Client: The target is the mRNA interferase HigB from Gammaproteobacteria: MHVISIKPFHEAAKKYPNRRLAIMDAYRVLRKANFKSPDEMRKVFPSLGNFKYEDKWWIVDIGGNKLRLIAFIQFMHNRMYVKHIFSHGSN

The starting antibody Fv, with VH and VL each numbered sequentially, is: VH: EVQLVQSGAEVKKPGESLKISCKGSGYTFTDSWIGWVRQMPGKGLEWMGIIAPRSSYTRYSPSFQGQVTISADKSITTAYLQWSSLKASDTAMYYCARYYYDGTYSELHWGQGTLVTVSS VL: DIVMTQTPLSSPVTLGQPASISCRSSQSLQDPGFYTLLYWLQQRPGQPPRLLIYEASNRASGVPDRFSGSGAGTDFTLKISRVEAEDVGVYYCMQTLQEPLTFGGGTKVEIK

In silico complex, binder last:
Amino acid sequence: MHVISIKPFHEAAKKYPNRRLAIMDAYRVLRKANFKSPDEMRKVFPSLGNFKYEDKWWIVDIGGNKLRLIAFIQFMHNRMYVKHIFSHGSN
Amino acid sequence: EVQLVQSGAEVKKPGESLKISCKGSGYTFTDSWIGWVRQMPGKGLEWMGIIAPRSSYTRYSPSFQGQVTISADKSITTAYLQWSSLKASDTAMYYCARYYYDGTYSELHWGQGTLVTVSS
Amino acid sequence: DIVMTQTPLSSPVTLGQPASISCRSSQSLQDPGFYTLLYWLQQRPGQPPRLLIYEASNRASGVPDRFSGSGAGTDFTLKISRVEAEDVGVYYCMQTLQEPLTFGGGTKVEIK
């Protein structure tokens, strides 16, 4: 999937250095994947859900379920825009 | 070469059911999306909905939600559009369209159309 | 729903002369990744639609270079630099940013 961009992953890796490998592994998995539907993506990321109030905005847990990723995902165009990566339950 | 071949023209009465087909060839059926588009006589194009055949993930226009069923059978590379009870206002040309994005280029291929006529 | 408005409804053009078709959307067609999800289709008489332009300005495979798309945000233009007889038909803009996918009302290009 075309992931726009790697920058939120680098920023998250700096902010959460004990999760850096898991964060960058999530980027590599997303980058290599070709999900044609939310159901296909949910097989790899079981926490995938719609982000409230917004069509095509999704939320998924990464980094051993310690971090949340918010993205705009266009399955038809095989593209995603990553807006935020932040701590799930450690805040 | 990419081809979408649709089932033949239909003449129906109100209240009858109908299932029209769109058979794809010359590409990997499960790597693409199949959309359905209505064109009423002398009118423009209307998006009805879309399916990803690999998972059967389906989305409808609100105008057509509950009015039609979109489905696919990947074993025979065929998508379907189905009505349980036709109305005279369903008289139109119906197109299937294959959407594919290869990472750089968008491809959009259309079937030849299926004319559906519903009259008493 | 994103409303797509095309002008003119009809564009009679002398053979070999340019044609210009306008499409306006009720909201910006730019996605969060900065792609502009505007498409142009051609429907020749008695034929299915054909993709001409994807993502506002990119010609689809096999489309002659006399076709060009431009615009951003809410205002888009399809230009035919020199109209040929085979260019007669109805042209539609389409957006894929938001469901339902929506089309403009069409612009008929004809030879005068």

Consultant: All the structures here are computed, so every effect on binding is a prediction rather than a measurement.

Client: What happens with VH p.Asp31Glu, VH p.Tyr99Asp and VL p.Tyr39Phe together?

Consultant: This variant is predicted to bind far worse than the starting design, our baseline. Originally, the VH Asp31 backbone hydrogen-bonds to HigB Lys36, and VL Tyr39 grazes HigB His77. VH Tyr99, in CDR-H3, lies against HigB Met76 and His77 and hydrogen-bonds to the latter. The variant cannot be placed reliably. Trading that ring for a short acid may be costly, but the mutations are not separated.

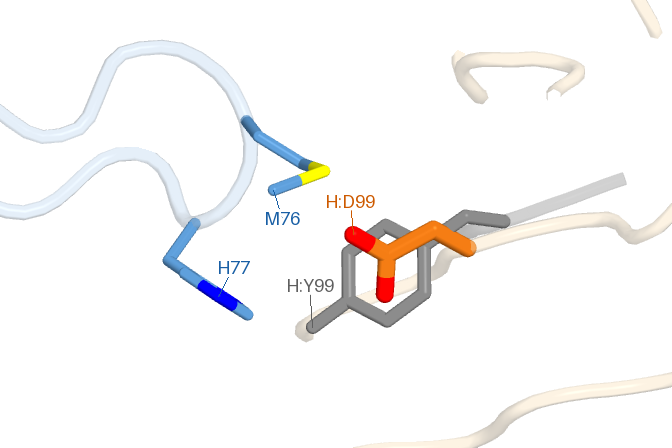
VH p.Tyr99Asp beside HigB Met76 and His77, with the old side chain gray, the new one orange and target residues blue. Only one of the repeated predictions is pictured each time, with dashes for its possible hydrogen bonds; some don't hold up in repeat predictions, and the text doesn't count them.

Client: And VH p.Ile50Asn with VL p.Pro32Asn and VL p.Tyr39Pro?

Consultant: They are predicted to destabilize the complex severely. In the baseline, VH Ile50 meets HigB Met76, and VL Pro32, in CDR-L1, nestles against HigB Trp57, Phe72 and Tyr81. Polar asparagines may suit those surfaces poorly, and proline at VL 39 could distort the backbone. Without a dependable model of the variant, these remain inferences.

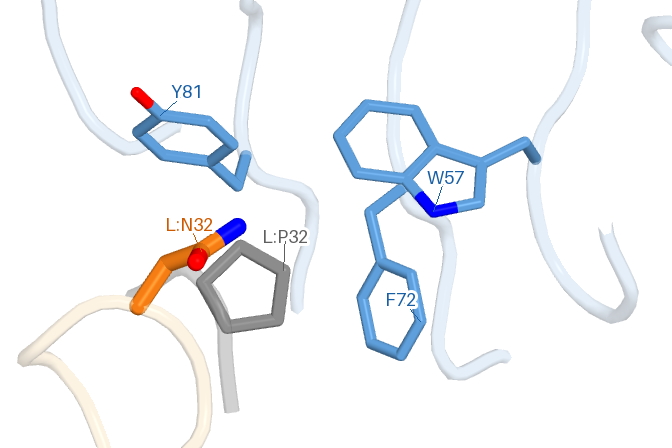
VL p.Pro32Asn, overlaid on the baseline pose, with HigB Trp57, Phe72 and Tyr81.

Client: What about VH p.Tyr99Phe alone?

Consultant: Predicted binding is essentially unchanged, so the baseline stays. Phenylalanine keeps the contact with HigB Met76 but loses the packing and hydrogen bond with His77, while VL Thr96 gains contact with HigB Met76. The hydroxyl appears dispensable when the ring remains.

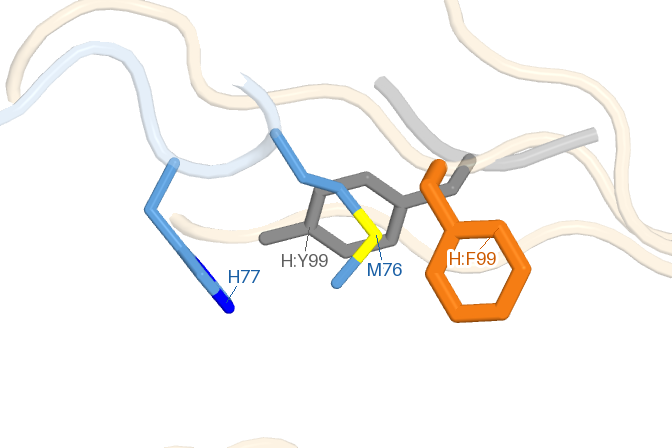
VH p.Tyr99Phe with HigB Met76 and His77.

Client: How does VL p.Pro32Val fare?

Consultant: It is predicted to weaken binding. Valine still meets HigB Phe72 and Tyr81 but misses Trp57, and the VL Thr96 backbone loses its hydrogen bond to HigB Lys56. New contacts from VL Asp31 and VL Tyr35 to HigB Tyr81 do not compensate. Proline's shape or rigidity probably matters beyond its nonpolar character.

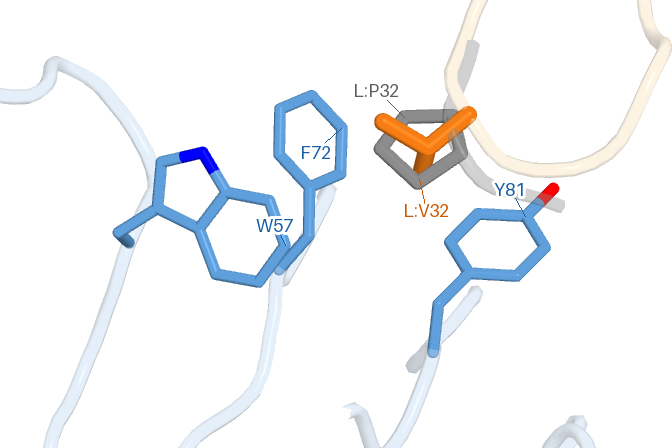
VL p.Pro32Val with HigB Trp57, Phe72 and Tyr81.

Client: What does VH p.Arg54Tyr do in CDR-H2?

Consultant: The variant is predicted to bind worse. Arginine forms a salt bridge with HigB Glu40, hydrogen-bonds to the target's Asn34 backbone and rests against its Lys36. Tyrosine only leans on HigB Glu40, which suggests that bulk cannot replace the charge and hydrogen bonding.

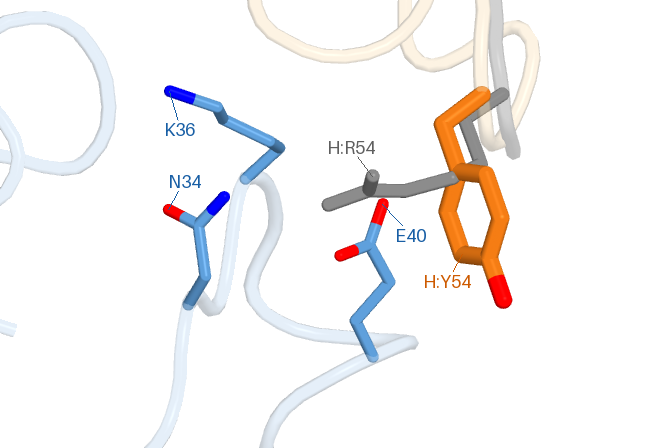
VH p.Arg54Tyr with HigB Asn34, Lys36 and Glu40.

Client: And VH p.Tyr101Leu in CDR-H3?

Consultant: It is predicted to bind about as well, and is not carried forward. Like tyrosine, leucine contacts HigB His77, and it adds a backbone hydrogen bond there and packing with Met76. VL Leu37 also reaches HigB His77, while VH Arg54 loses packing with HigB Glu40. These changes seem to balance out.

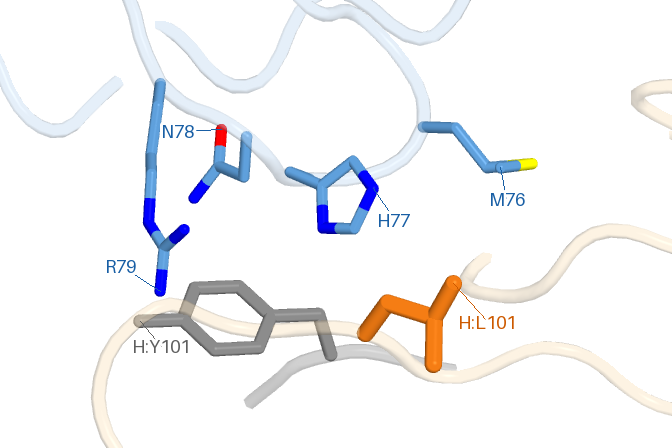
VH p.Tyr101Leu with HigB Met76, His77, Asn78 and Arg79.

Client: What follows from VH p.Trp33Glu in CDR-H1?

Consultant: This mutation is predicted to weaken binding greatly. Tryptophan spreads across HigB Lys36, Phe75 and Met76, whereas the glutamate variant has no trustworthy placement. An acid might look like a partner for the lysine, but it probably covers this largely nonpolar patch poorly.

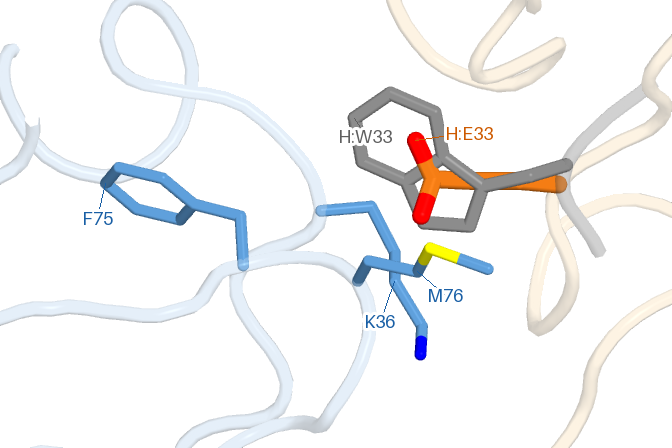
VH p.Trp33Glu with HigB Lys36, Phe75 and Met76.

Client: How about VH p.Tyr99Arg?

Consultant: It is predicted to destabilize the complex. The model is too uncertain to show what replaces tyrosine's contacts with HigB Met76 and His77. Since phenylalanine is tolerated, the site seems to prefer a neutral ring to a flexible, charged chain.

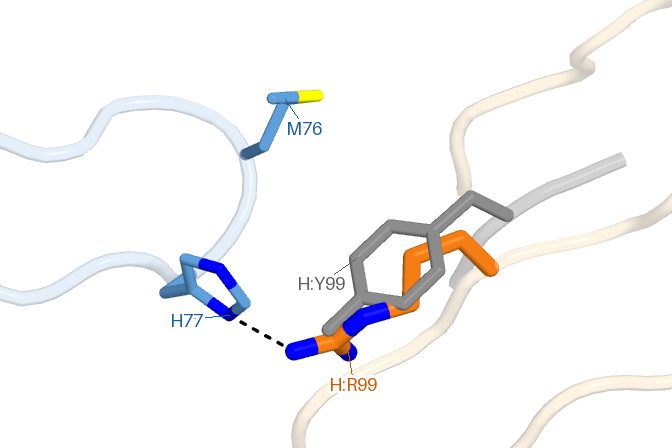
VH p.Tyr99Arg with HigB Met76 and His77.

Client: Suppose VH p.Tyr99Arg comes with VL p.Pro32Glu and VL p.Tyr35Ile?

Consultant: That combination is predicted to bind far worse. It puts charges at two packing positions and removes the VL Tyr35 ring, which lies against HigB Ile4 and Arg79. No reliable arrangement emerges, and each mutation's share of the loss is unknown.

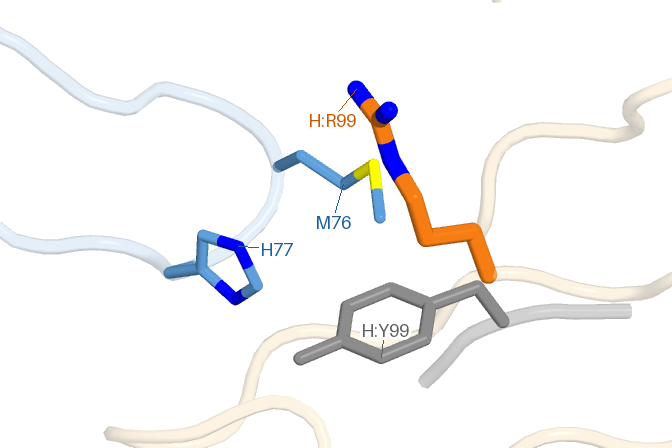
VH p.Tyr99Arg, overlaid on the baseline pose, with HigB Met76 and His77.

Client: What is the effect of VH p.Tyr57Leu in CDR-H2?

Consultant: Binding is predicted to weaken. Tyrosine covers HigB Ser37 and Pro38, while leucine reaches only Ser37. Hydrogen bonds from VH Ser55 to HigB Ser37 and from VL Thr96 to HigB Lys56 disappear, though VH Tyr101 gains one to HigB His2. Aromatic rings often stack well against proline, which may explain the preference.

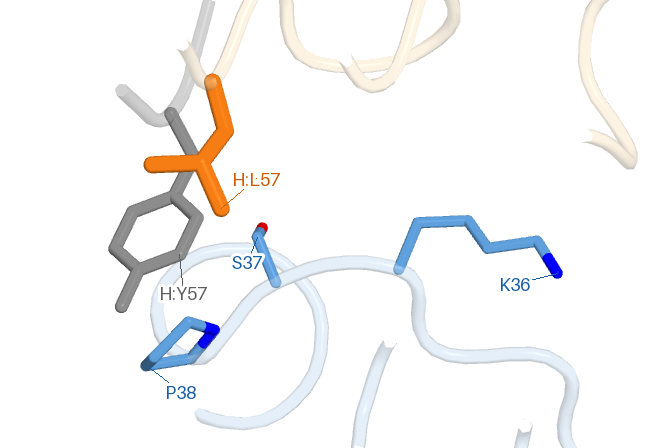
VH p.Tyr57Leu with HigB Lys36, Ser37 and Pro38.

Client: And VH p.Ser55Arg, in the same loop?

Consultant: This variant is predicted to bind better and becomes the baseline. Serine's hydrogen bond to HigB Ser37 gives way to arginine packing against HigB Glu40. The longer reach toward an acidic residue may outweigh the nearby positive charge of HigB Lys43.

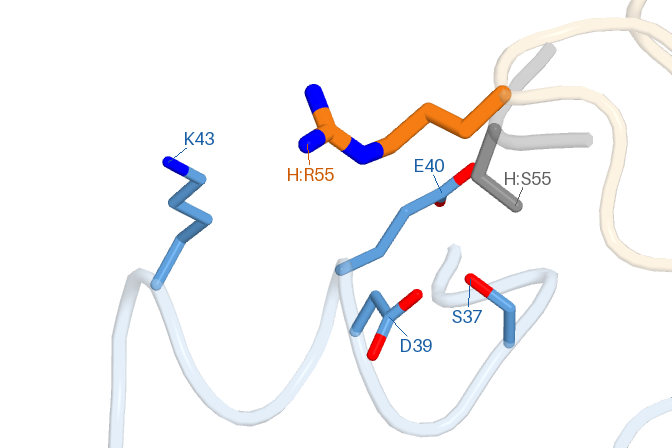
VH p.Ser55Arg with HigB Ser37, Asp39, Glu40 and Lys43.

Client: On that baseline, what does VH p.Arg54His do?

Consultant: It is predicted to destabilize the complex. The salt bridge to HigB Glu40 and the hydrogen bond to the target's Asn34 backbone both go, leaving histidine just brushing Glu40. As with tyrosine, a mostly neutral ring seems unable to supply arginine's reach and charge.

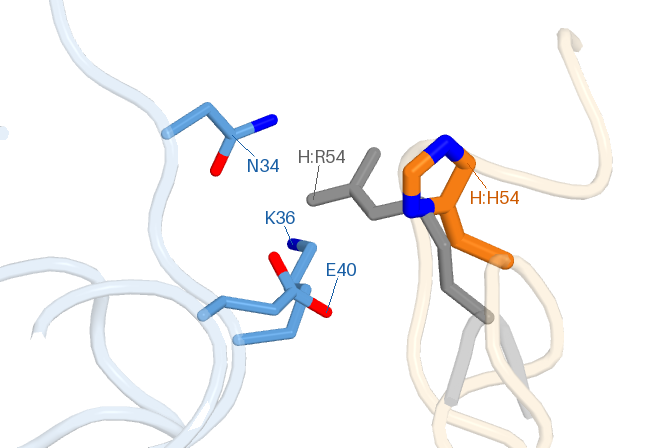
VH p.Arg54His with HigB Asn34, Lys36 and Glu40.

Client: What about VH p.Trp33His, VH p.Arg55Asp and VH p.Tyr99Phe together?

Consultant: They are predicted to strengthen binding, and all three enter the baseline. VH His33 gives up tryptophan's contact with HigB Phe75 but keeps Met76, and it lies against Lys36 and hydrogen-bonds to that residue's backbone. VH Asp55 still meets HigB Glu40 and restores the hydrogen bond to Ser37, despite the target's acidic Asp39 and Glu40 close by. VH Phe99 holds HigB Met76 but lets go of His77.

Elsewhere, VH Asp31 gains a hydrogen bond to HigB Asn34, and VH Ala52 meets HigB Lys36. The phenylalanine was neutral alone on the earlier baseline, but no single mutation can be credited here.

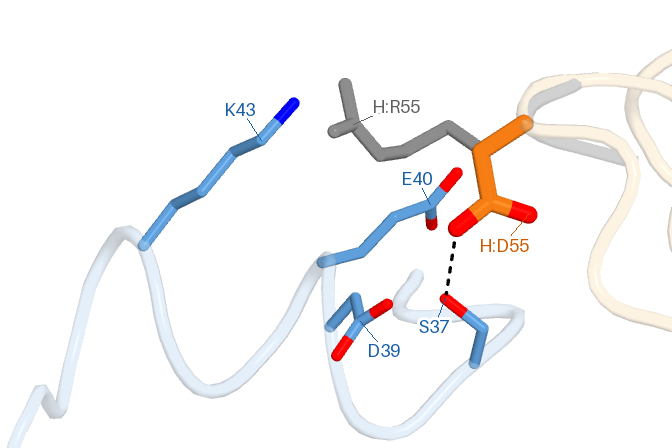
VH p.Arg55Asp with HigB Ser37, Asp39, Glu40 and Lys43.

Client: How does VL p.Gly33Phe in CDR-L1 turn out?

Consultant: The variant is predicted to bind far worse. Glycine only skims HigB Tyr81, whereas phenylalanine contacts the target's Ile4, Arg79, Met80 and Tyr81. VL Leu101 loses contact with HigB Met76, but the contacts hardly explain so large a drop. Perhaps the loop needs glycine's small size or backbone freedom.

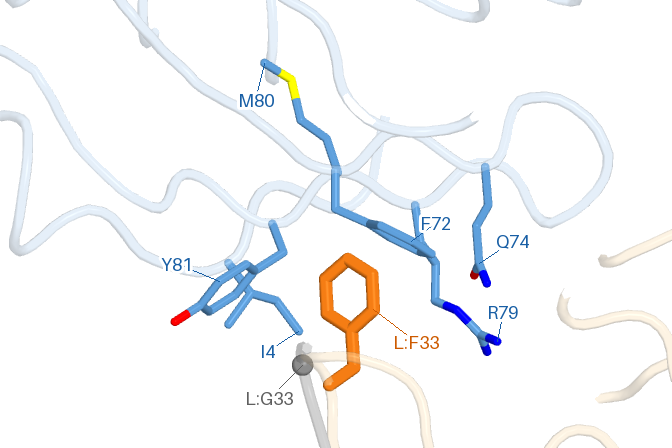
VL p.Gly33Phe with HigB Ile4, Arg79, Met80 and Tyr81.

Client: And VH p.Tyr101His?

Consultant: It is predicted to stabilize the complex and joins the baseline. Tyrosine at this stage contacts HigB His77, Asn78 and Arg79, with a hydrogen bond to Arg79. Histidine concentrates on HigB His77, touching it and hydrogen-bonding to its backbone. The VH Gly103 backbone gains hydrogen bonds to the target's His77 backbone and Arg79. VL Tyr35 gains one to HigB His2, while VL Asp31 loses one to HigB Gln74. Leucine made no difference on an earlier baseline, so a compact polar ring may be what helps CDR-H3 settle.

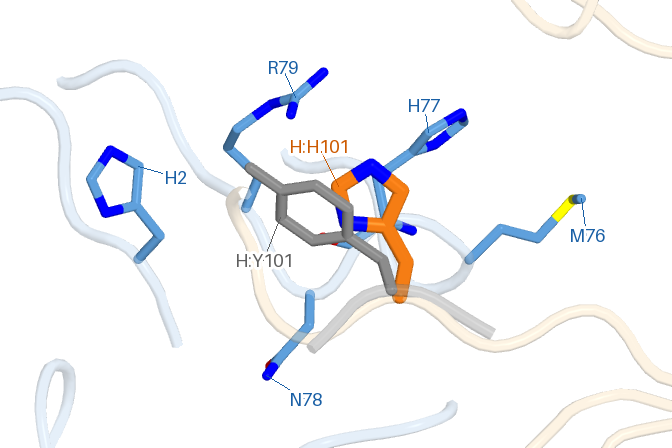
VH p.Tyr101His with HigB His2, Met76, His77, Asn78 and Arg79.

Client: What does VL p.Gly33Trp give?

Consultant: This mutation is predicted to weaken binding sharply. Tryptophan presses against HigB Ile4, which glycine scarcely reaches. Meanwhile, VL Tyr35 loses its contacts with HigB Ile4 and His2, and VL Asp31 loses a salt bridge to HigB Arg79. Both large rings tried here seem to disturb other binder contacts.

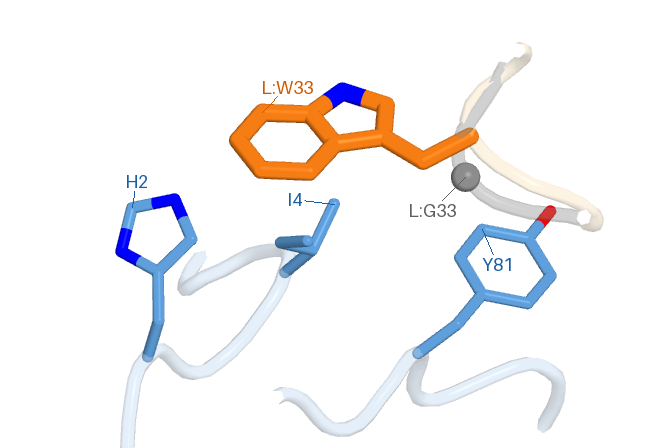
VL p.Gly33Trp with HigB His2, Ile4 and Tyr81.

Client: What about VH p.His33Tyr, VH p.His101Tyr and VL p.Pro32Gly?

Consultant: Together they are predicted to destabilize the complex greatly. VH Tyr33 keeps histidine's contacts and adds packing and a hydrogen bond with HigB Phe75. However, VH Tyr101 loses the bond to the target's His77 backbone, and VL Gly32 leaves HigB Trp57 and Phe72, only grazing Tyr81. VH Asp31, Ala52 and Asp55 also lose contacts with HigB Asn34, Lys36 and Glu40, respectively. Earlier single mutations cast suspicion on VH 101 and VL 32, while the effect of VH Tyr33 remains unresolved.

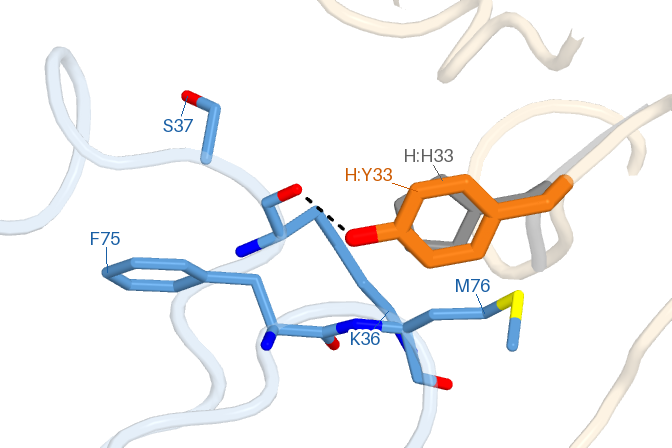
VH p.His33Tyr with HigB Lys36, Ser37, Phe75 and Met76.

Client: Which design comes out best overall?

Consultant: The current baseline, which is predicted to bind far better than the start. It carries VH p.Trp33His, p.Ser55Asp, p.Tyr99Phe and p.Tyr101His, with VL unchanged: VH: EVQLVQSGAEVKKPGESLKISCKGSGYTFTDSHIGWVRQMPGKGLEWMGIIAPRDSYTRYSPSFQGQVTISADKSITTAYLQWSSLKASDTAMYYCARFYHDGTYSELHWGQGTLVTVSS VL: DIVMTQTPLSSPVTLGQPASISCRSSQSLQDPGFYTLLYWLQQRPGQPPRLLIYEASNRASGVPDRFSGSGAGTDFTLKISRVEAEDVGVYYCMQTLQEPLTFGGGTKVEIK

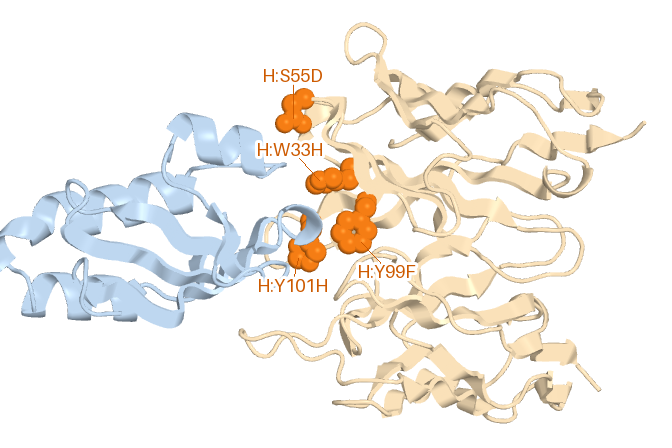
The whole final complex, with HigB pale blue, the binder pale orange and side chains that differ from the start as orange spheres.

Client: So what does HigB want from a binder?

Consultant: Around HigB Met76 and His77, the predictions favor phenylalanine or tyrosine at VH 99 and histidine at VH 101, where it can hydrogen-bond to the target's backbone. They favor a ring at VH 33 spanning HigB Lys36 and Met76, with histidine in the best combination.

In CDR-H2, they favor VH Arg54 for its salt bridge to HigB Glu40, and VH Tyr57 over HigB Ser37 and Pro38. VH 55 is more permissive, since both arginine and aspartate appear in improved variants.

In CDR-L1, they favor VL Pro32 against the target's aromatic Trp57, Phe72 and Tyr81, followed by VL Gly33. VH Ile50 and VL Tyr35 also line the modeled interface, though neither is tested alone.

The predictions argue against charged replacements at VH 33 or 99, rings in place of VH Arg54, leucine at VH 57, replacing VL Pro32, and bulky residues at VL 33, even when they add contacts.